Changing the side chains of a minibinder against an enterococcal LuxR-type protein

The starting design is a 68-residue minibinder with three helices, and its target is an HTH luxR-type domain-containing protein from Enterococcus. All structures here are computed, and every effect comes from comparing predicted interfaces rather than from measurement.

Target sequence: MKTEFAGITSYFQNEVKKYRVDLVVNRKHYQKRGFTTLESARKYRNELEEKYKKTVQVNADDIVRTYLNSSSIRETAIHHDMSRQKVRKILITEGVYSTPQSVKINELLASGYTTQEVADKLSVTVGTVNNLAAYRKGEYDVGKK

Starting binder sequence: GGDDNMSEAEEEQQIANDAFHALLQMHAARHDRREYRRLRRQFDRAFGPYPELARRGLVMAEAWIAAQ

In silico complex, binder last:
């Protein structure tokens, strides 16, 4: 749970209380100071975090577009400098790639089985289950890796 | 890391699974001659190096289509 003051510190300038936002989002450092109210500092923080959510979603759309144009996991992975495994997970999550194996894995995970239990039931490694499991809503970062 | 390791047999199966999905896209386009030829060229480029795994994907796709 994010506190009301997460990424925000206060300070005094000429005996006036002011606030500073200092955040690391997707490995970039954002700093802005001089806010005269906590409300304005929090508004800036929230807008910055929302901006990053849109950036991540756009990357997933680009990956989908490349795959639908090429029909190739390998070419999509090369184009976006990503592993094939990550490309498959993104495409499964976006609903544009499925196989009998990926469907079974995700149905069992949705029923509440653990990764290990799914691996045991299907006689596959945990690695296979993890590589074919859809991301949970809002989980994936498709940036560098 | 270590949780994401697959066996060699499992990695080969993922290639066959990829071929399966591509073949279903080709099947869906079977009445669009231009799109079918485009997808066929892409399939040949992607899976030409893996003829046994592409054949496995084809068997899977044929079984899937027959069951629909």
């Amino acid at each position: 749970m994010k506190t009301e003051f997460a990424g925000i510190t206060s300070y005094f300038q000429n005996e006036v209380k002011k606030y500073r936002v200092d955040l690391v989002v997707n490995r970039k450092h954002y700093q802005k100071r001089g806010f005269t109210t906590l409300e304005s500092a929090r508004k800036y923080r929230n807008e910055l975090e929302e901006k990053y959510k849109k950036t991540v979603q756009v990357n997933a759309d680009d990956i989908v577009r490349t795959y639908l144009n090429s029909s190739s996991i390998r070419e999509t992975a090369i184009h976006h400098d990503m592993s094939r495994q990550k490309v498959r997970k993104i495409l499964i999550t976006e609903g544009v790639y499925s196989t009998p194996q990926s469907v079974k894995i995700n149905e069992l995970l949705a029923s509440g089985y653990t990764t290990q239990e799914v691996a045991d039931k299907l006689s596959v490694t945990v690695g296979t289950v993890n590589n074919l499991a859809a991301y949970r809503k809002g989980e994936y970062d498709v940036g560098k890796k | 890391g270590g949780d994401d390791n697959m066996s060699e047999a499992e990695e080969e199966q993922q290639i066959a699974n990829d071929a399966f999905h591509a073949l279903l896209q080709m099947h869906a386009a079977r009445h669009d001659r231009r799109e079918y030829r485009r997808l066929r060229r892409q399939f040949d480029r992607a899976f030409g190096p893996y003829p046994e795994l592409a054949r496995r994907g084809l068997v899977m796709a044929e079984a899937w289509i027959a069951a629909q």

The binder lies against the target mainly through its first helix. Early in that helix, Glu10 and Gln14 meet the target around Thr125 and Gln101. Further along, Asp18 forms a salt bridge with the target's Arg88, while Phe20 and His21 rest on the stretch from Tyr97 to Pro100. The binder's N-terminal loop touches the target near Thr128, and its second helix reaches Asn69, Ser70 and Glu75. Each trial mutates the best design so far, called the template, and is compared with it.

The first trial is E10N, and the modelled interaction gets much weaker. In the template's first helix, Glu10 packs against the target's Val124 and Thr125 and hydrogen bonds to Thr125 and Thr128. With asparagine, no reliable placement of the binder emerges. A shorter, neutral side chain probably cannot sustain those hydrogen bonds.

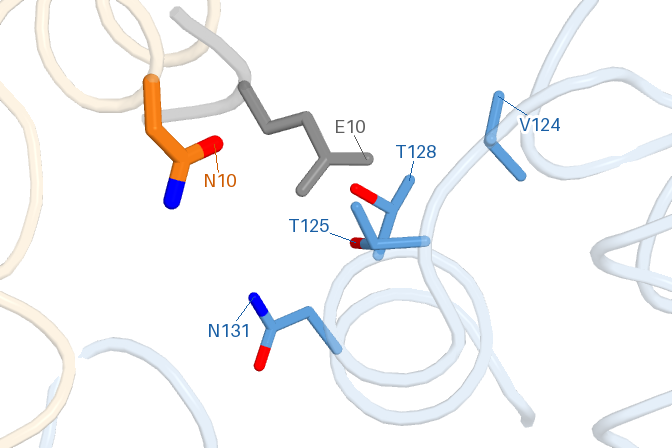
E10N beside the target's Val124, Thr125 and Thr128, with the old side chain in gray, the new one in orange and target residues in blue. The close-ups each come from a single predicted structure, whose polar contacts are dashed; the discussion ignores those that don't recur across predictions.

With G2E, the modelled interaction is essentially unchanged. Position 2 lies in the binder's N-terminal loop, where neither glycine nor glutamate makes lasting contact with the target. The template keeps its glycine.

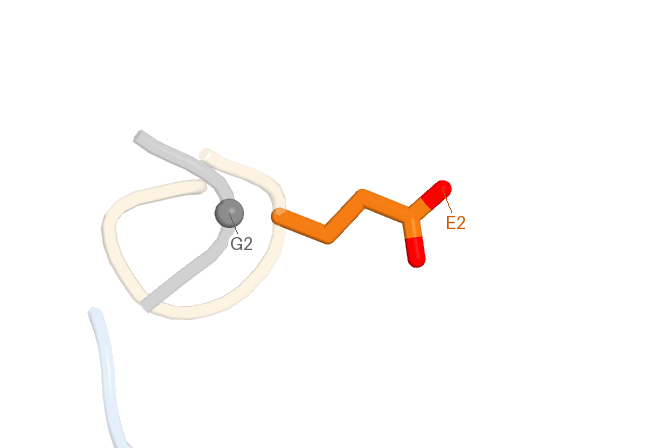
G2E, with no target residue near enough to be drawn.

Combining E10D, Q14R and F20L makes the modelled interaction much weaker, and the binder's position becomes uncertain. All three alter contacts on the first helix: the hydrogen bonds of Glu10, the bond from Gln14 to the target's Gln101, and the packing of Phe20 on the target's Thr99 and Pro100. Their separate effects cannot be told apart.

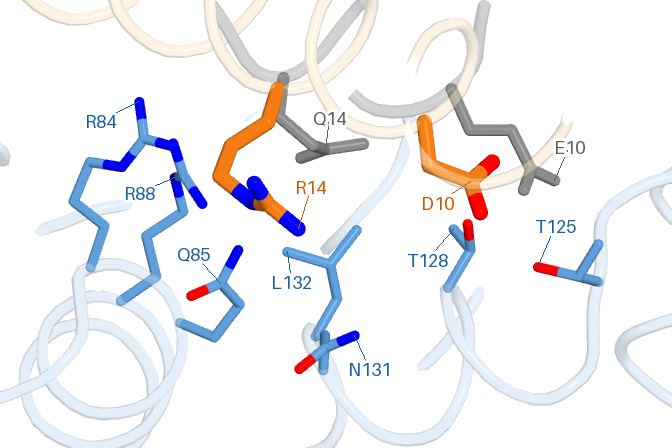
E10D and Q14R laid onto the template's pose, near the target's Arg84, Arg88, Thr125 and Thr128.

Q14K alone also leaves the modelled interaction far weaker. Besides bonding to the target's Gln101, Gln14 packs on its Leu132, whereas the lysine variant finds no dependable pose. The target's Arg84 and Arg88 are nearby, so repulsion between positive charges is a plausible cause.

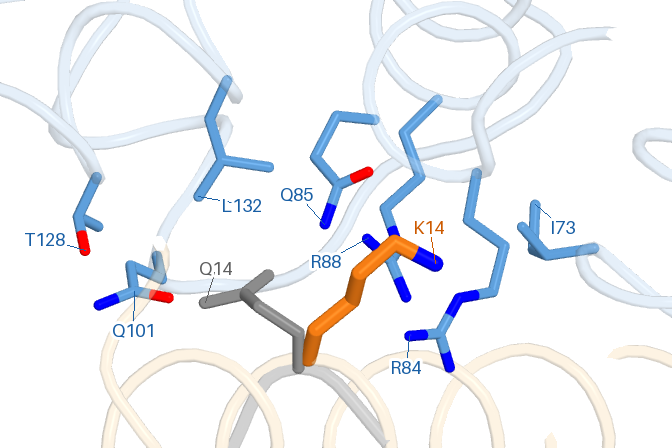
Q14K laid onto the template's pose, among the target's Arg84, Arg88, Gln101 and Leu132.

Next comes Q14E, and the modelled interaction gets stronger. Glu14 leaves the target's Gln101 and Leu132 to form salt bridges with Arg84 and Arg88 and pack on Ile73. Glutamate is about the size of glutamine but negative, which likely suits the arginine pair for the same reason that lysine does not.

The whole binder shifts as well. Its Asp18 gains a hydrogen bond to the target's Tyr67 and packs on Tyr67 and Ser71, while its Met6 leaves Thr128 and its Glu10 gives up contacts with Val124 and the Thr125 backbone. A contact that matters in one pose can thus be dispensable in another. This variant becomes the template.

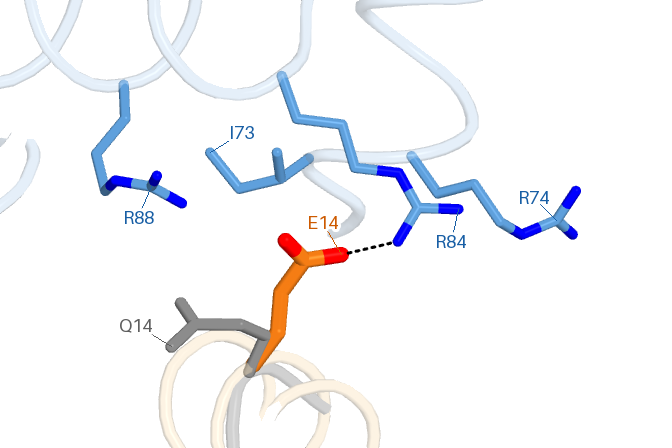
Q14E with the target's Ile73, Arg74, Arg84 and Arg88, the previous binder overlaid on the variant's pose.

When H21N, R33P and W64F are made together, the modelled interaction gets stronger. The smaller Asn21 preserves the histidine's packing on the target's Tyr97 and its hydrogen bond to the Ser98 backbone, though not its packing on Ser98. In the third helix, Phe64 settles against the target's Val103, where tryptophan had no consistent contact. Position 33, in the second helix, has no regular partner on the target either way.

The binder's Asn17 also gains packing on Thr99, and its Phe20 on Ser98 and Thr99, while Asp18 stops packing on Tyr67. A closer fit along this target loop may explain the gain, but no single mutation can be credited. All three enter the template.

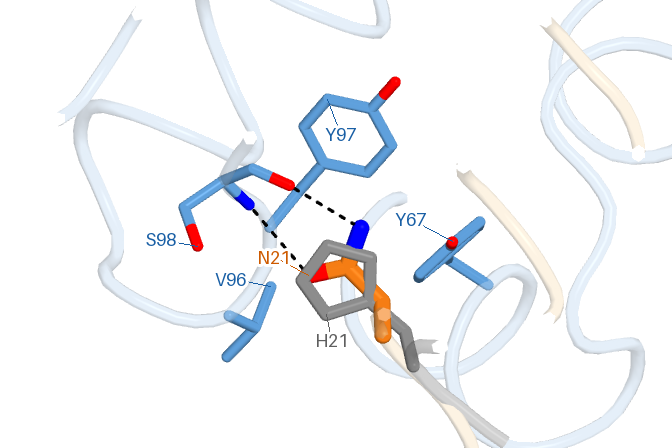
H21N next to the target's Tyr67, Val96, Tyr97 and Ser98.

After N21D, the modelled interaction is much weaker, with no trustworthy pose. Aspartate has nearly the shape of asparagine, but it is charged and its side chain cannot donate a hydrogen bond. Either difference could make it a poor partner for the target's Tyr97 and the Ser98 backbone.

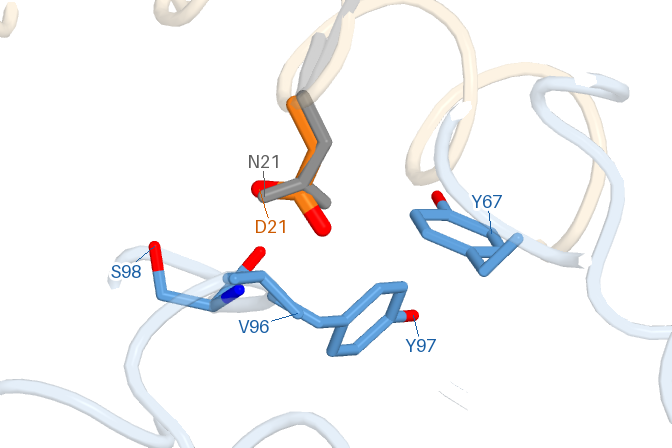
N21D laid onto the template's pose, by the target's Val96, Tyr97 and Ser98.

F47W, in the second helix, greatly weakens the modelled interaction. Tryptophan packs on the target's Ser71 just as phenylalanine does, and the binder's Gln42 loses its packing on Asn69. The larger ring may nudge the helix, but the contacts hardly account for so large a drop.

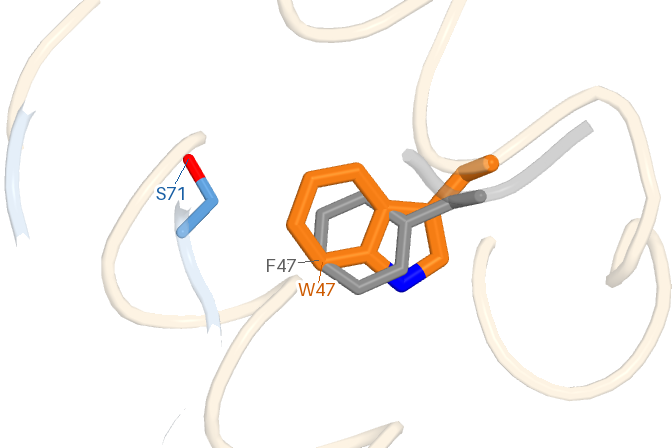
F47W beside the target's Ser71.

The trial of E14D, D18S and F20K gives a far weaker modelled interaction and no settled pose. Aspartate at 14 keeps the charge but has less reach toward the target's arginines. Serine replaces an Asp18 that hydrogen bonds to the target's Tyr67 and the Ile73 backbone and packs on Ser71 and Ser72. Lysine puts a charge where Phe20 covers Ser98 to Pro100. Any of these could contribute.

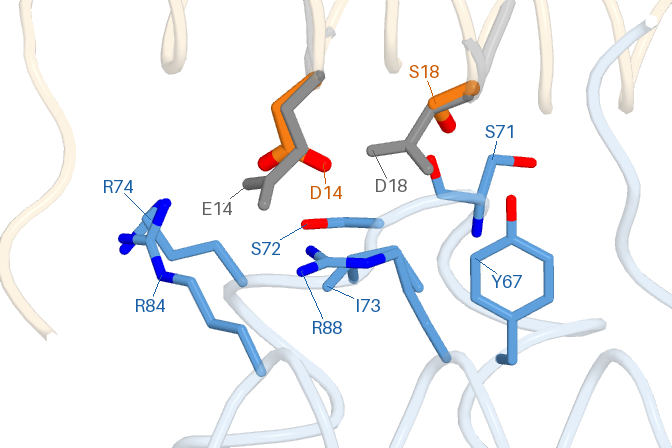
E14D and D18S laid onto the template's pose, with the target's Tyr67, Ser71, Ile73, Arg84 and Arg88.

A22K leaves the modelled interaction about where it was. In the first helix, Ala22 only grazes the target's Ser71, while the longer lysine hydrogen bonds to the Leu68 backbone. However, the binder's Gln42 loses its own bond to that backbone, along with its contacts to Asn69 and Ser71. Gain and loss seem to cancel, and the template keeps alanine.

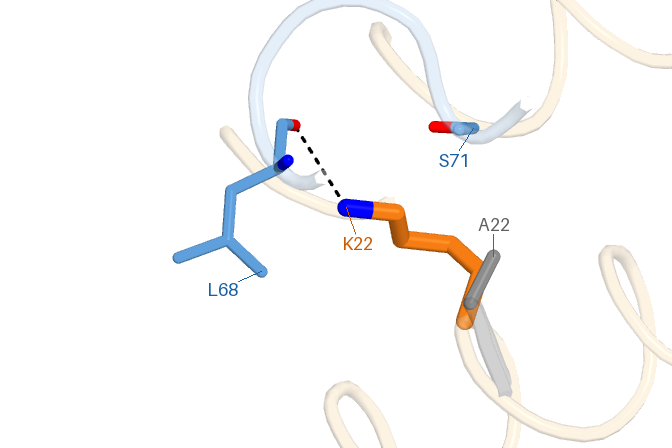
A22K near the target's Leu68 and Ser71.

With A22P, L24E and Q25E, the modelled interaction becomes much weaker and the binder cannot be placed with confidence. The original residues only brush the target, at Ser71, at Ser98, and around Tyr67, Leu68 and Val96, respectively. Lost contacts therefore explain little. Proline may disrupt the first helix, or the two new charges may sit badly against uncharged target residues.

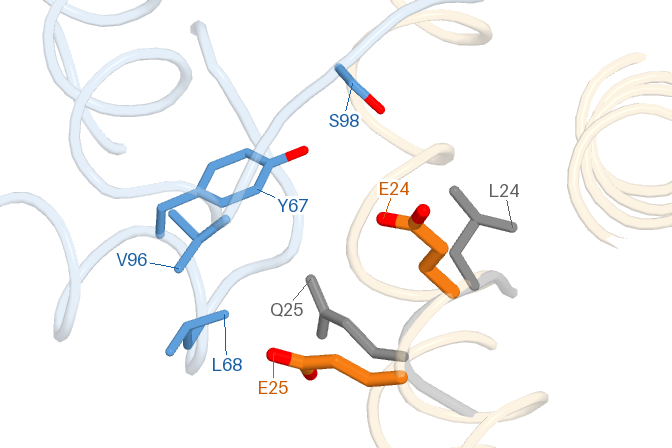
L24E and Q25E laid onto the template's pose, near the target's Tyr67, Leu68, Val96 and Ser98.

Together, M6Y, E11R and D18E weaken the modelled interaction sharply. Tyr6 packs on the target's Arg84 as methionine does. Glu11 scarcely touches that arginine, but its replacement brings a positive charge close to the target's Arg74. The longer Glu18 retains Ser72 and the Ile73 backbone yet loses Tyr67 and Ser71, and the binder's Phe20 slips off Ser98. Repulsion and a poorer fit at 18 are both plausible causes.

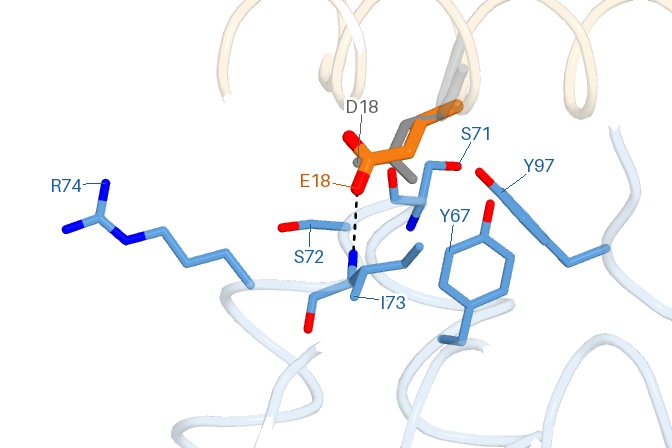
D18E among the target's Tyr67, Ser71, Ser72, Ile73 and Arg74.

For N21Y, the modelled interaction is much weaker. The tyrosine packs on the target's Tyr67, Val96 and Tyr97, and its hydrogen bond goes to the backbone of Val96 instead of Ser98. The binder's Glu11 even gains a salt bridge with Arg84, so added contacts are no guarantee of improvement. Histidine and asparagine both bond to Ser98 in this pose, which suggests that this bond matters more than extra packing.

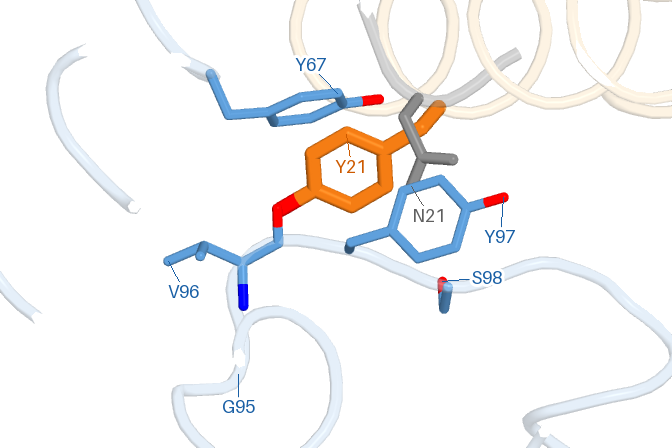
N21Y against the target's Tyr67, Val96, Tyr97 and Ser98.

M6S, N17R and A46L yield a far weaker modelled interaction, with the pose left in doubt. In the template, Met6 packs on the target's Arg84, Asn17 packs on Thr99, and Ala46 lightly touches Ser70 and Ser71. Arginine at 17 would lie near the target's Arg84 and Arg88, making repulsion a suspect, though the smaller serine and bulkier leucine could also be responsible.

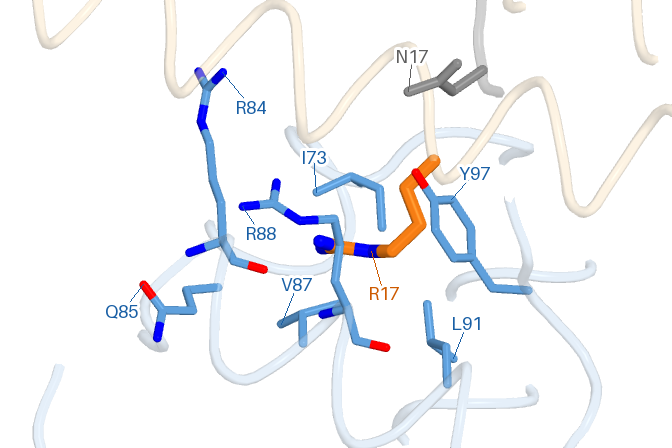
N17R laid onto the template's pose, near the target's Ile73, Arg84, Arg88 and Tyr97.

Under N17L, Q42D and A46V, the modelled interaction gets weaker. Leu17 still packs on the target's Thr99, and Val46, like alanine, only skims Ser70 and Ser71. The clearest change is in the second helix, where the shorter Asp42 keeps none of the glutamine's contacts with Leu68, Asn69 and Ser71. That loss may contribute, as may the binder's Phe20 leaving Ser98.

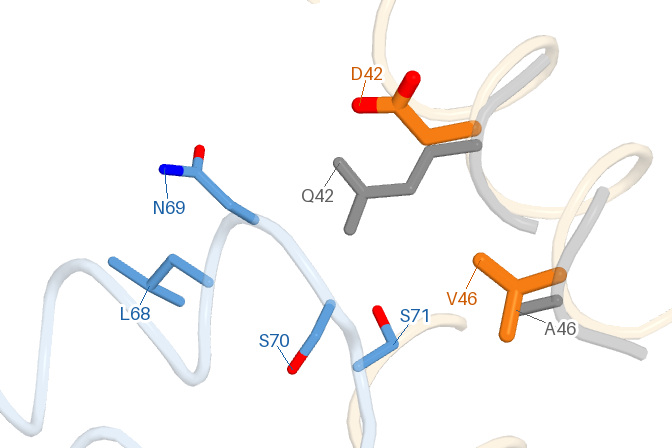
Q42D and A46V facing the target's Leu68, Asn69, Ser70 and Ser71.

F20Y makes no real difference to the modelled interaction. Tyrosine stays on the target's Pro100 but lets go of Ser98 and Thr99, and the binder's Phe64 leaves Val103. An aromatic ring against the proline may be what counts most here. The template keeps phenylalanine.

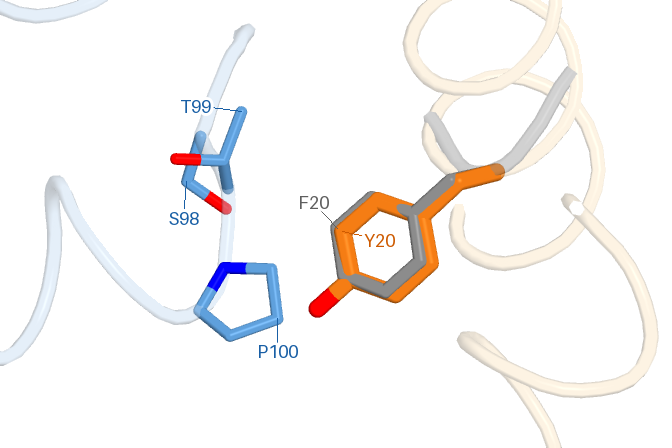
F20Y beside the target's Ser98, Thr99 and Pro100.

With D4E, N17G and Q42M, the modelled interaction gets much weaker. Loop position 4 has no stable contact before or after. Gly17 loses the packing on the target's Thr99, only brushes Tyr97, and may loosen the first helix. Met42 still packs on Asn69 but lacks the glutamine's hydrogen bonds to the Leu68 backbone and Ser71. The binder's Phe20 also leaves Thr99, and a new salt bridge from its Asp3 to Arg84 evidently does not make up for these combined changes.

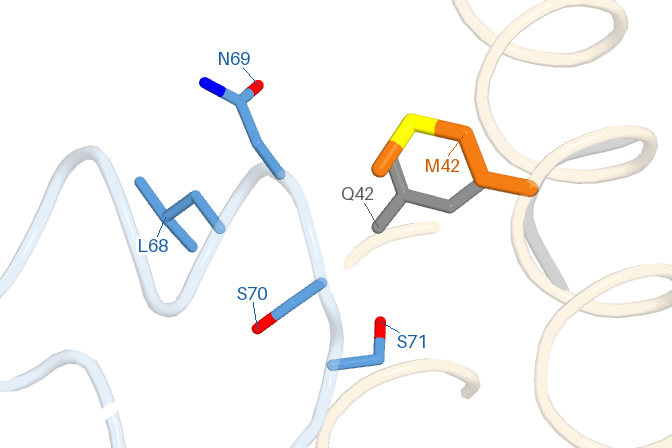
Q42M near the target's Leu68, Asn69, Ser70 and Ser71.

The best design overall is therefore the template carrying Q14E, H21N, R33P and W64F. Its interface is predicted with confidence, and its modelled interaction is far stronger than that of the starting design.

Final binder sequence: GGDDNMSEAEEEQEIANDAFNALLQMHAARHDPREYRRLRRQFDRAFGPYPELARRGLVMAEAFIAAQ

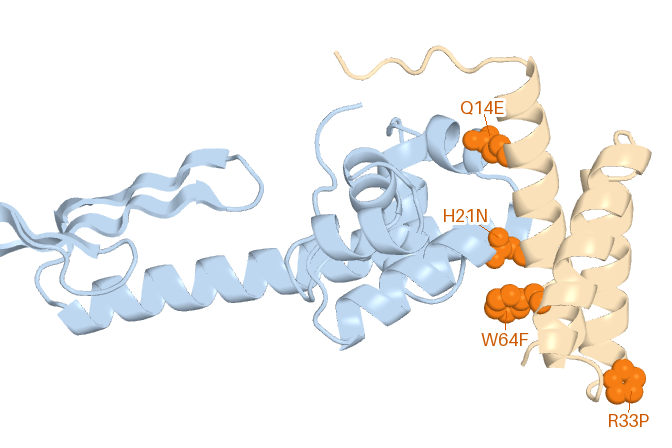
The final complex, with the target in pale blue, the binder in pale orange and the side chains that differ from the start as orange spheres.

For this target, the predictions favor a first helix with glutamate at 14, paired with the target's Arg84 and Arg88; this is the one gain traced to a single mutation. They favor a small, neutral, hydrogen-bonding asparagine at 21 against Tyr97 and the Ser98 backbone, and an aromatic ring at 20 on Pro100, either phenylalanine or tyrosine. Aspartate at 18, bonded to Tyr67 and the Ile73 backbone, also looks worth keeping, although it is only ever changed alongside other residues.

Around these, the preferred design uses Met6 on the target's Arg84, Asn17 on Thr99, the amide of Gln42 by Leu68 and Ser71, Phe47 on Ser71, and the hydrophobic Met60 and Phe64 on Pro100 and Val103. The predictions argue against positive charge facing the target's arginines, aspartate or tyrosine at 21, and tryptophan at 47. More tentatively, they discourage proline or glycine in the middle of the first helix.